Designing an antibody Fv against a bacterial DsrE family protein

The binder covers a largely helical patch of the DsrE family protein, tRNA 2-thiouridine synthesizing protein D, where charged residues surround a centre of leucines and glycines. All structures and binding effects here are computed rather than measured, and may be mistaken.

Target: MERAVVIINEAPSSMRAWNGFRLSGALIGADTKAEVFLLNDGAFCALKGQTTPDEISGQNTGAKIKELLGLGARIRLCTQCAQTRGITEGMVVEGVEWVSMVDLAKSIRESNKVVSF

Starting design: VH: DVQLQESGPSLVKPSQTLSLTCSVTGDSNDDTFASWIRKFPGNRLEYMGYVFYEGNSKYNPSLKSRISITRDTSKNQYYLDLNSVTTEDTATYYCANLFWDYWGQGTLVTVSA VL: DIVLTQSPATLSVTPGNSVSLSCRASQSVYRQVHWYQQKSHESPRLLIKYRNKAASGIPSRFRGRGRGTRFRLSINSVETEDFGMYFCQQNDARPPTFGGGTKLEIK

Co-folded model of the target and the binder:
């Protein structure tokens, strides 16, 4: 089975972050194992309790992360990026892994494809 | 809270299509995703398939040519069709939500002549 | 498909004693193992998520551990309500798969 790394740098408000998560779901649907790494402001995508106003119709990165986790994707949060932003484990969607840049480097070396958003 | 309930026939003849419905009630503000899982005699559990948020479906490869999972989001119902059944498809069929923390009660389907 | 091998197949225990159930995966599934309990005539009940996180409402006597290919579920001071089947399940590789189960029964 092919493996892809999807790197997400952008905050929840960014359509690029949203599409990075959507691509991850599409990869799983195409029999590709997806590993999603949240770097920089992408760390905010993993926060619990995000609610989307009805007018924007559900572009909720927290909800999308939950869907991906339920489908077996690994959602991997850069620890340093989260800590510098004041994010603690209790604030993050359950199932998200806390990892390092070394872990990202290893995943990149072991994967077939890398895409960055 | 989410409640799931399977419904459909308890007896199906070989070569026919097994059709089941999963009705989801309770807090319907969350995602309306459901998976189908079955338990064979002898306690073996098998994942069957899942319908994605966008409405497309993903199936266990062992069932791909015979299975169809669809949904009606207005009724909050999910449908399982399994074609060309044999006695080996005799099992208790469950539906479950996205994280499998809520399961229906299950429905036993016997495939017999 | 990833094969999960559970052992022992049956475990007899006197209430009050502690037990440990084993689940071994045919390849690394990282932390992506969940544990279910199923009593007679009931649906599966999620006990442990992601190897070691208790699901909502699960008593603290249930604990999970493991990583990679080896996982365990411990039940401290087994109660009479704990008897039944226990299944591990991996969700790292598609399709998700279950172990064959361990039957916990009264000694």
């Amino acid at each position: 089975m092919e493996r892809a790394v999807v790197i997400i740098n952008e905050a929840p408000s960014s359509m690029r972050a949203w599409n990075g998560f959507r691509l991850s779901g599409a990869l799983i649907g195409a029999d590709t194992k997806a590993e999603v790494f949240l770097l920089n402001d992408g760390a905010f995508c993993a926060l619990k309790g995000q609610t989307t106003p009805d007018e924007i119709s559900g572009q909720n990165t927290g909800a999308k992360i939950k869907e991906l986790l339920g489908l077996g994707a690994r959602i991997r949060l850069c620890t340093q990026c989260a800590q510098t932003r004041g994010i603690t484990e209790g604030m993050v969607v359950e199932g998200v892994e806390w990892v390092s840049m070394v872990d990202l480097a290893k995943s990149i070396r072991e994967s077939n494809k890398v895409v960055s958003f | 809270d989410v409640q799931l309930q399977e419904s459909g026939p308890s007896l199906v003849k070989p070569s026919q299509t097994l059709s089941l419905t999963c009705s989801v009630t309770g807090d319907s503000n969350d995602d309306t995703f459901a998976s189908w899982i079955r338990k064979f005699p002898g306690n073996r559990l098998e994942y069957m398939g899942y319908v994605f948020y966008e409405g497309n479906s993903k199936y266990n490869p062992s069932l791909k040519s015979r299975i169809s999972i669809t949904r009606d989001t207005s009724k909050n119902q999910y449908y399982l069709d399994l074609n060309s059944v044999t006695t080996e498809d005799t099992a208790t069929y469950y539906c479950a939500n996205l994280f499998w923390d809520y399961w229906g009660q299950g429905t036993l389907v016997t495939v017999s002549a | 498909d990833i094969v999960l091998t559970q052992s022992p197949a049956t475990l007899s225990v006197t209430p009050g004693n502690s037990v440990s159930l084993s689940c071994r995966a045919s390849q690394s599934v990282y932390r992506q193992v969940h544990w279910y309990q199923q009593k007679s005539h009931e649906s599966p009940r999620l006990l442990i998520k992601y190897r070691n996180k208790a699901a909502s409402g699960i008593p603290s006597r249930f604990r999970g551990r493991g990583r990679g290919t080896r996982f365990r579920l411990s039940i401290n001071s087994v109660e009479t309500e704990d008897f039944g089947m226990y299944f591990c399940q991996q969700n790292d590789a598609r399709p998700p798969t279950f172990g064959g189960g361990t039957k916990l029964e009264i000694k």

Numbering is sequential along each chain. Binder residues are labelled VH or VL, and unlabelled residues belong to the target. Each candidate is built from and compared with the template, the best design so far.

Q: VL K53 grazes E94, VL N91 hydrogen-bonds to the G70 backbone, and VL D92 forms a salt bridge with K33. Does VL K53N/N91I/D92S push predicted affinity up or down?

A: Far down, with no reliable placement on the target. The isoleucine side chain cannot hydrogen-bond and serine carries no charge, so two polar anchors are probably lost.

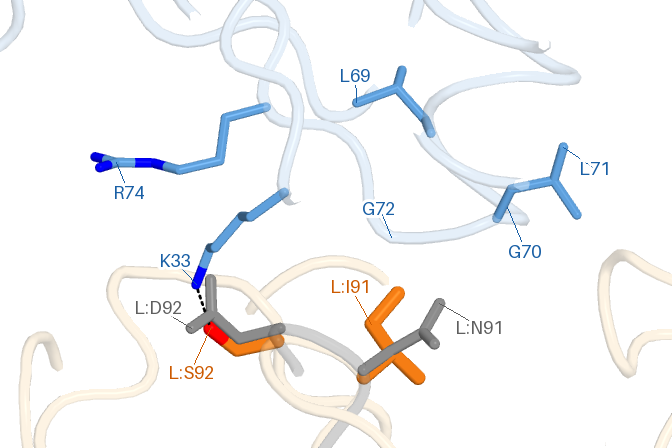
VL N91I/D92S near G70 and K33, with old side chains gray, new ones orange and target residues blue. Throughout, dashed lines are the polar contacts of just the one model drawn; only those that persist from model to model count as bonds in the text.

Q: VH Y50 rests against L71, while VL N91 and VL D92 hold G70 and K33. Should VH Y50H with VL N91S/D92N be considered a downgrade?

A: Yes, a large predicted downgrade, without a dependable structure. All three replacements can hydrogen-bond, suggesting that reach or charge also matters.

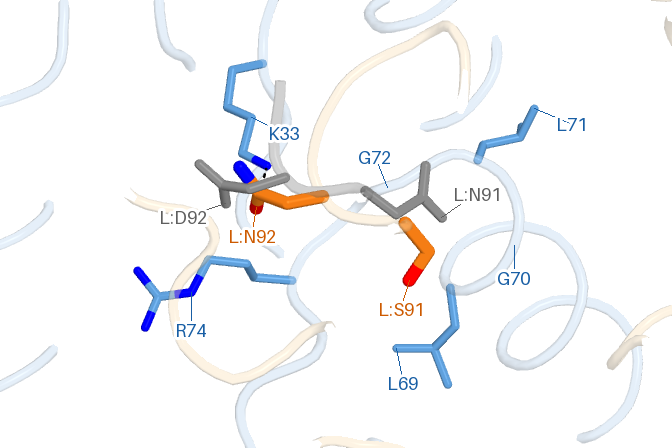
VL N91S/D92N beside G70 and K33.

Q: VL Q32 lightly contacts G72, A73, R74 and E97, VL K53 grazes E94, and VL N91 bonds to G70. Is VL Q32L/K53Y/N91P a stronger or weaker binder than the template?

A: Much weaker in the prediction, and its position is uncertain. Proline removes the asparagine amide and may distort CDR-L3, though the other mutations could contribute.

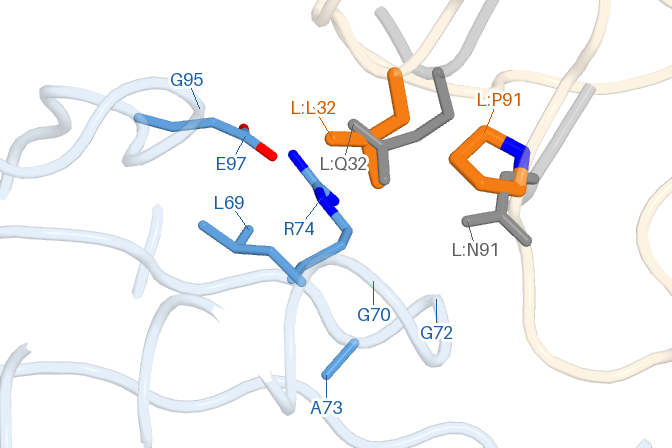
VL Q32L/N91P near G70, A73 and R74.

Q: VH F52 lies against G29 and L71, and VH F99 against K66, L69 and G70. Which direction does binding move with VH F52L/F99L?

A: Nowhere; predicted binding stays about flat, and the template stays. VH L52 only brushes E67, VH L99 brushes K66 and G70, and VH Y53 loses its backbone hydrogen bond to E67. A new salt bridge from VH D30 to K66 and a hydrogen bond from VL Y30 to R3 may compensate.

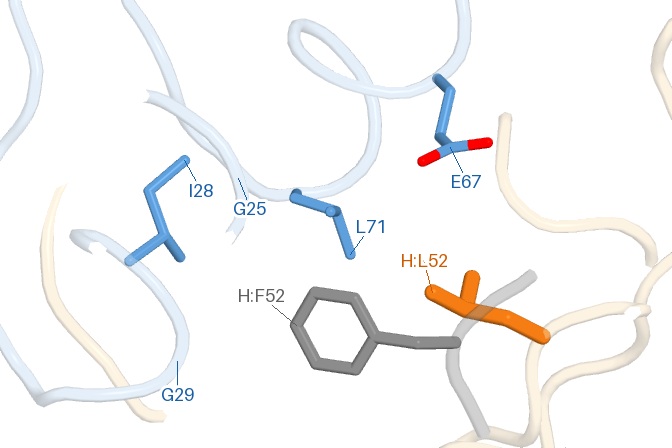
VH F52L near G29, E67 and L71.

Q: VH F52 covers G29 and L71, VL K53 grazes E94, and VL D92 pairs with K33. Suppose VH F52N and VL K53Y/D92Y are introduced. What happens to binding?

A: It is expected to weaken. VH N52 skims E67, VL Y53 skims V96, and VL Y92 leans on K33 without a salt bridge. VH L98 and VL Q32 gain contacts, but hydrogen bonds to E67 and L71 disappear. Losing the aromatic cover over G29 and L71 is a plausible cost.

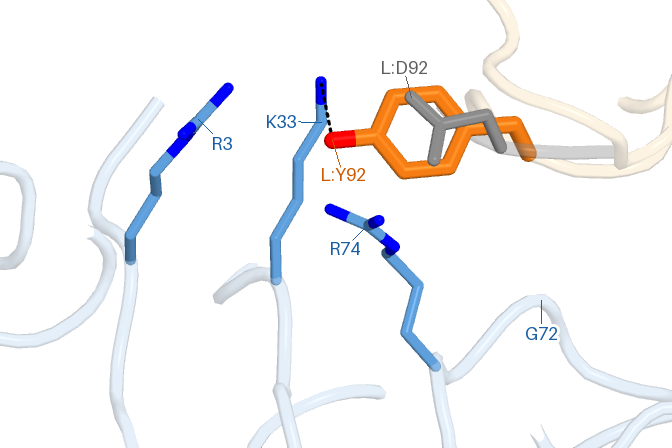
VL D92Y beside K33 and R74.

Q: VH E54 pairs with K64 but sits near the like-charged E67, VH F99 contacts K66, L69 and G70, and VL D92 pairs with K33. Would VH E54D/F99V with VL D92Y bind any differently from the template?

A: Yes, more weakly, as modelled. Both shortened VH side chains lose steady contact, while VL Y92 lies along K33 and R74, with a backbone hydrogen bond to K33. Other contacts come and go, and new links to A73 and E89 apparently cannot offset the losses.

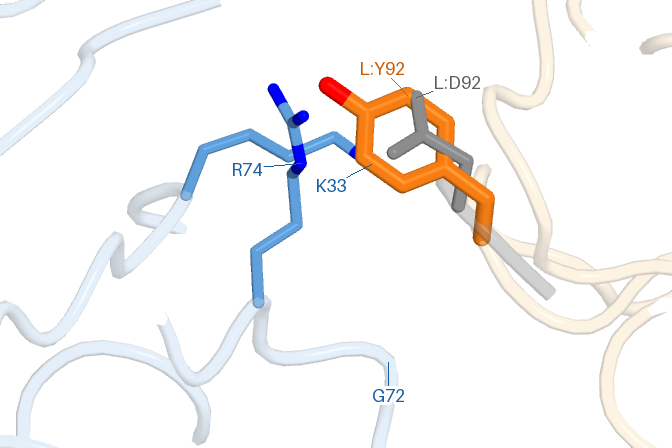
VL D92Y with K33, G72 and R74.

Q: VH F99 sits against K66, L69 and G70, and VL K53 just reaches E94. In your opinion, does VH F99A with VL K53Y push affinity up or down?

A: Up, by prediction, and this candidate becomes the template. VH A99 makes no lasting contact, while VL Y53 settles against E94. VH F52 gains G25, VH L98 shifts from E67 and G70 to L71, and VL Q32 bonds to the A73 backbone, although VH Y53 loses its bond to E67. Less bulk in CDR-H3, together with the broad tyrosine ring, may improve the fit, but neither mutation is tested alone.

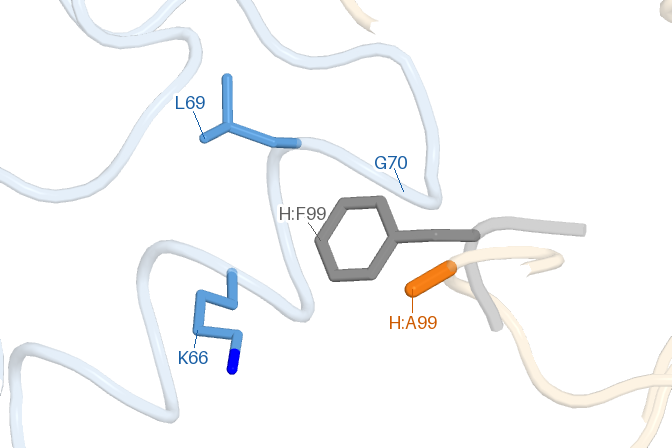
VH F99A opposite K66, L69 and G70.

Q: VL Q32 and VL N91 hydrogen-bond to the backbones of A73 and G70, respectively. Is VL Q32K/N91S a downgrade from the new template?

A: Yes, a severe one in the prediction, with no trustworthy bound structure. Serine may be too short to reach G70, and lysine may be repelled by R74.

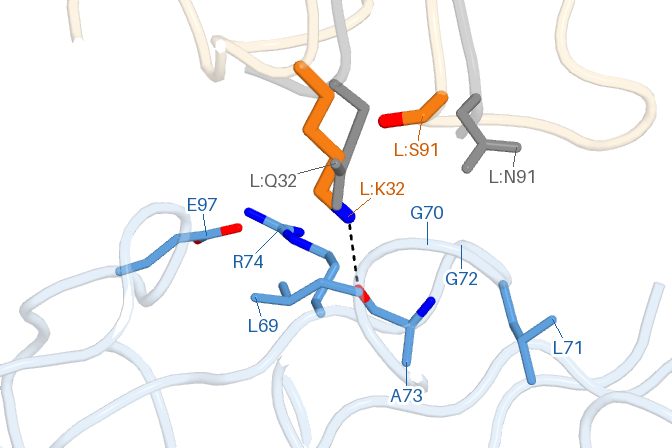
VL Q32K/N91S near G70, A73 and R74.

Q: VH T32 has no stable target contact, while VL D92 holds K33 through a salt bridge and a backbone hydrogen bond. Is VH T32S with VL D92Y stronger or weaker than the template?

A: Neither; it is computed to be about on par and is not kept. VL Y92 retains the backbone bond and rests on K33 and R74, while VH L98 regains G70. Packing against those long side chains may make up for the salt bridge.

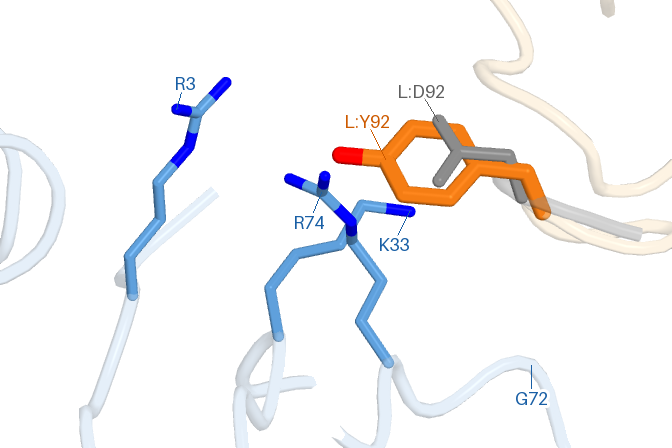
VL D92Y among R3, K33 and R74.

Q: VH Y50 contacts L71, VL Q32 bonds to the A73 backbone, and VL Y50 covers L69, E94 and G95. Which direction does binding move with VH Y50R and VL Q32A/Y50F?

A: Upward in the prediction, and all three mutations enter the template. VH R50 still meets L71, VL F50 keeps L69 and G95, and VL A32 has no steady contact. The gains lie elsewhere: VH F33 reaches L71, and VH Y53 covers G25 and hydrogen-bonds to E67. This reseating may outweigh VH F52 leaving G25 and VH E54 losing a salt bridge with R22.

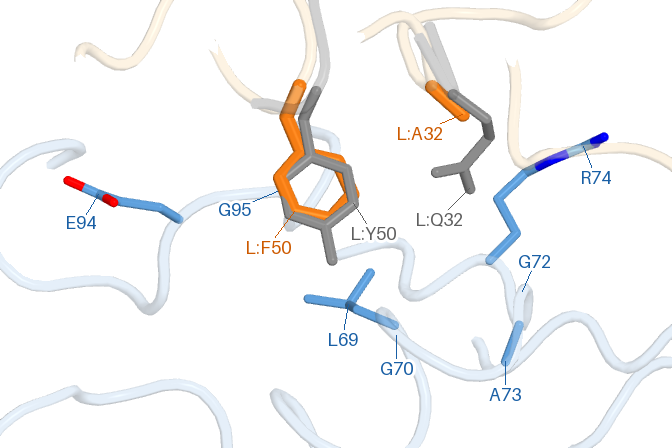
VL Q32A/Y50F near L69, A73 and G95.

Q: VH N56 makes no persistent contact, and VL F50 lies on L69 and G95. Suppose VH N56I and VL F50Y are introduced. What happens to binding?

A: Little change is predicted, so the template stands. VH I56 also finds no steady partner, VL Y50 covers E94 and G95, and VL Y53 gains a hydrogen bond to E89. Either aromatic ring seems to suit VL position 50.

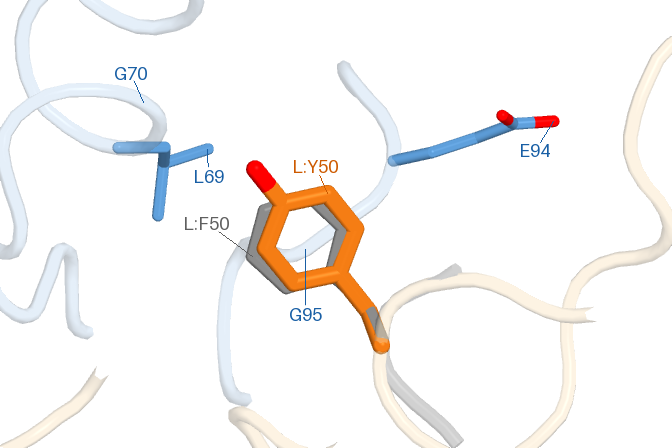
VL F50Y beside L69, E94 and G95.

Q: VH R50 touches L71, VL Y30 lies along R74 and hydrogen-bonds to it, and VL F50 covers L69 and G95. Would VH R50K with VL Y30M/F50V bind any differently?

A: Yes, far more weakly by prediction, with no convincing placement. Removing two aromatic rings probably costs broad contact surfaces, though the VH mutation may share the blame.

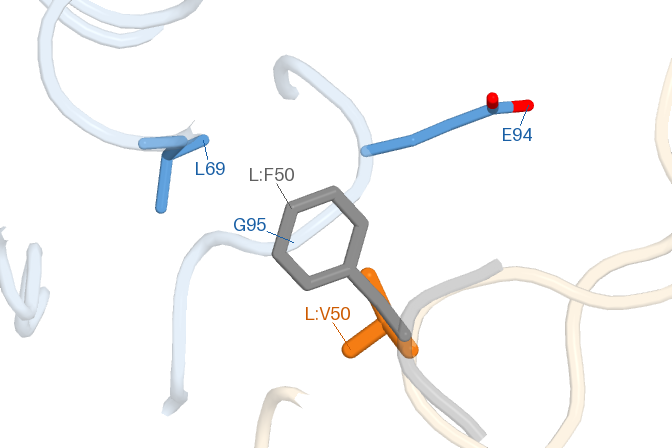
VL F50V near L69, E94 and G95, with the candidate laid onto the template's pose.

Q: VH F52 covers I28, G29 and L71, VL F50 covers L69 and G95, and VL R94 touches M1 and pairs with D31. Does VH F52N with VL F50Y/R94S push predicted affinity up or down?

A: Far down, and the binder sits differently. VH N52 meets A30 and hydrogen-bonds to D31, VL Y50 contacts L69 and G70, and VL S94 loses steady contact. Since VL F50Y is tolerated earlier, the lost VH ring and VL salt bridge are likelier causes.

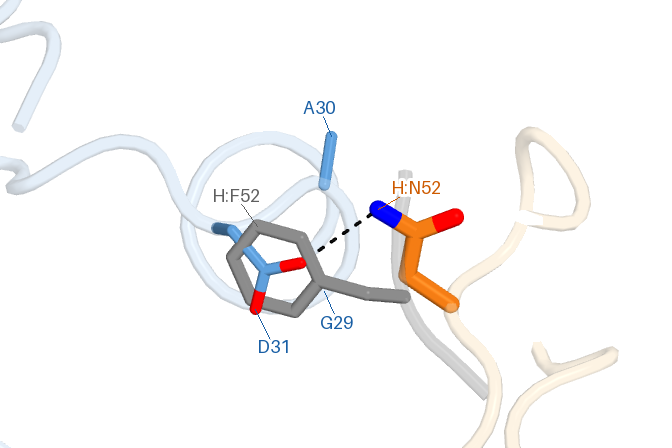
VH F52N near G29, A30 and D31, with the template laid onto the new pose.

Q: VH F52 contacts I28, G29 and L71, while VH Y53 contacts G25, E67 and L71, hydrogen-bonding to E67. VL D92 pairs with K33 and R74 and has a backbone bond to K33. Should VH F52W/Y53W with VL D92Y count as a downgrade?

A: Yes, a steep predicted downgrade, leaving no reliable complex to inspect. Two adjacent tryptophans may crowd the helices, and VL Y92 cannot form salt bridges.

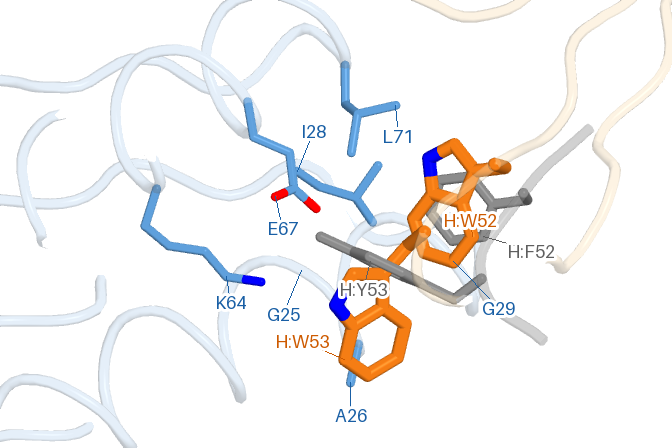
VH F52W/Y53W near G25, G29, E67 and L71.

Q: VH K58 rests on G29, bonds to its backbone and pairs with D31. VH L98 contacts E67, G70 and L71, and VL Y30 lies against and bonds to R74. Is VH K58S/L98K with VL Y30F stronger or weaker than the template?

A: Much weaker, as computed. VH S58 loses steady contact, VL F30 keeps only its packing, and VH Y53 loses G25, L71 and its bond to E67. VH K98 gains a salt bridge with E67 but leaves G70 and L71. The new charge pair apparently cannot repay these losses.

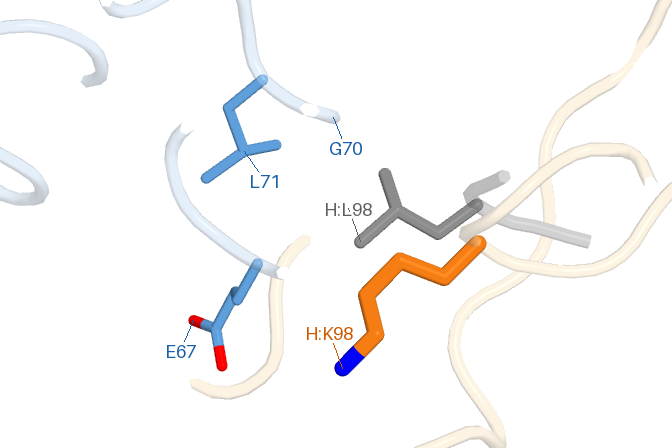
VH L98K beside E67, G70 and L71.

The best design carries VH Y50R/F99A and VL Q32A/Y50F/K53Y. It is predicted to bind far better than the start, with a confidently modelled interface.

Final design: VH: DVQLQESGPSLVKPSQTLSLTCSVTGDSNDDTFASWIRKFPGNRLEYMGRVFYEGNSKYNPSLKSRISITRDTSKNQYYLDLNSVTTEDTATYYCANLAWDYWGQGTLVTVSA VL: DIVLTQSPATLSVTPGNSVSLSCRASQSVYRAVHWYQQKSHESPRLLIKFRNYAASGIPSRFRGRGRGTRFRLSINSVETEDFGMYFCQQNDARPPTFGGGTKLEIK

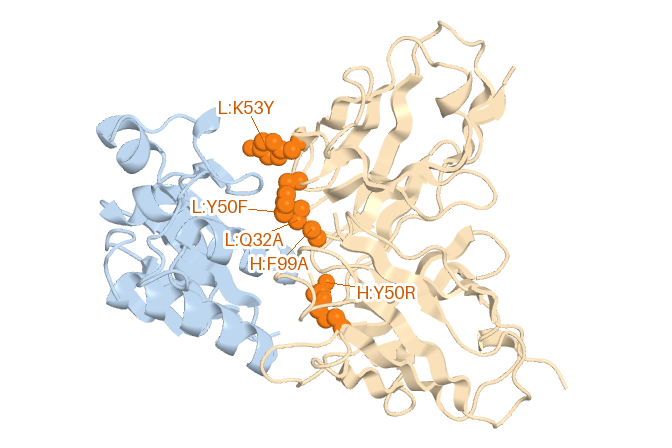
The final complex, with the target pale blue, the binder pale orange and side chains that differ from the start as orange spheres.

The predictions favor aromatic and nonpolar contact around L71 and the nearby glycines, whose lack of side chains lets rings approach the helices closely. VH F33, VH F52, VH Y53 and VH L98 supply it, joined by VH R50. They also favor aromatic rings at VL positions 30, 50 and 53, against R74, L69 with G95, and E94, respectively. Alanine suffices at VH 99 and VL 32.

Around this centre, the favored design matches charges: VH K58 and VL R94 with D31, VL K49 with E94, and VL D92 with K33 and R74, although VL Y92 is tolerated in one setting. The predictions also favor keeping VL N91 for its bond to the G70 backbone, since every candidate replacing it fares far worse. They disfavor asparagine at VH 52, paired tryptophans in CDR-H2, and stripping away the VL rings or the partners of D31. Because the mutations come in groups, each lesson about a single position remains an inference.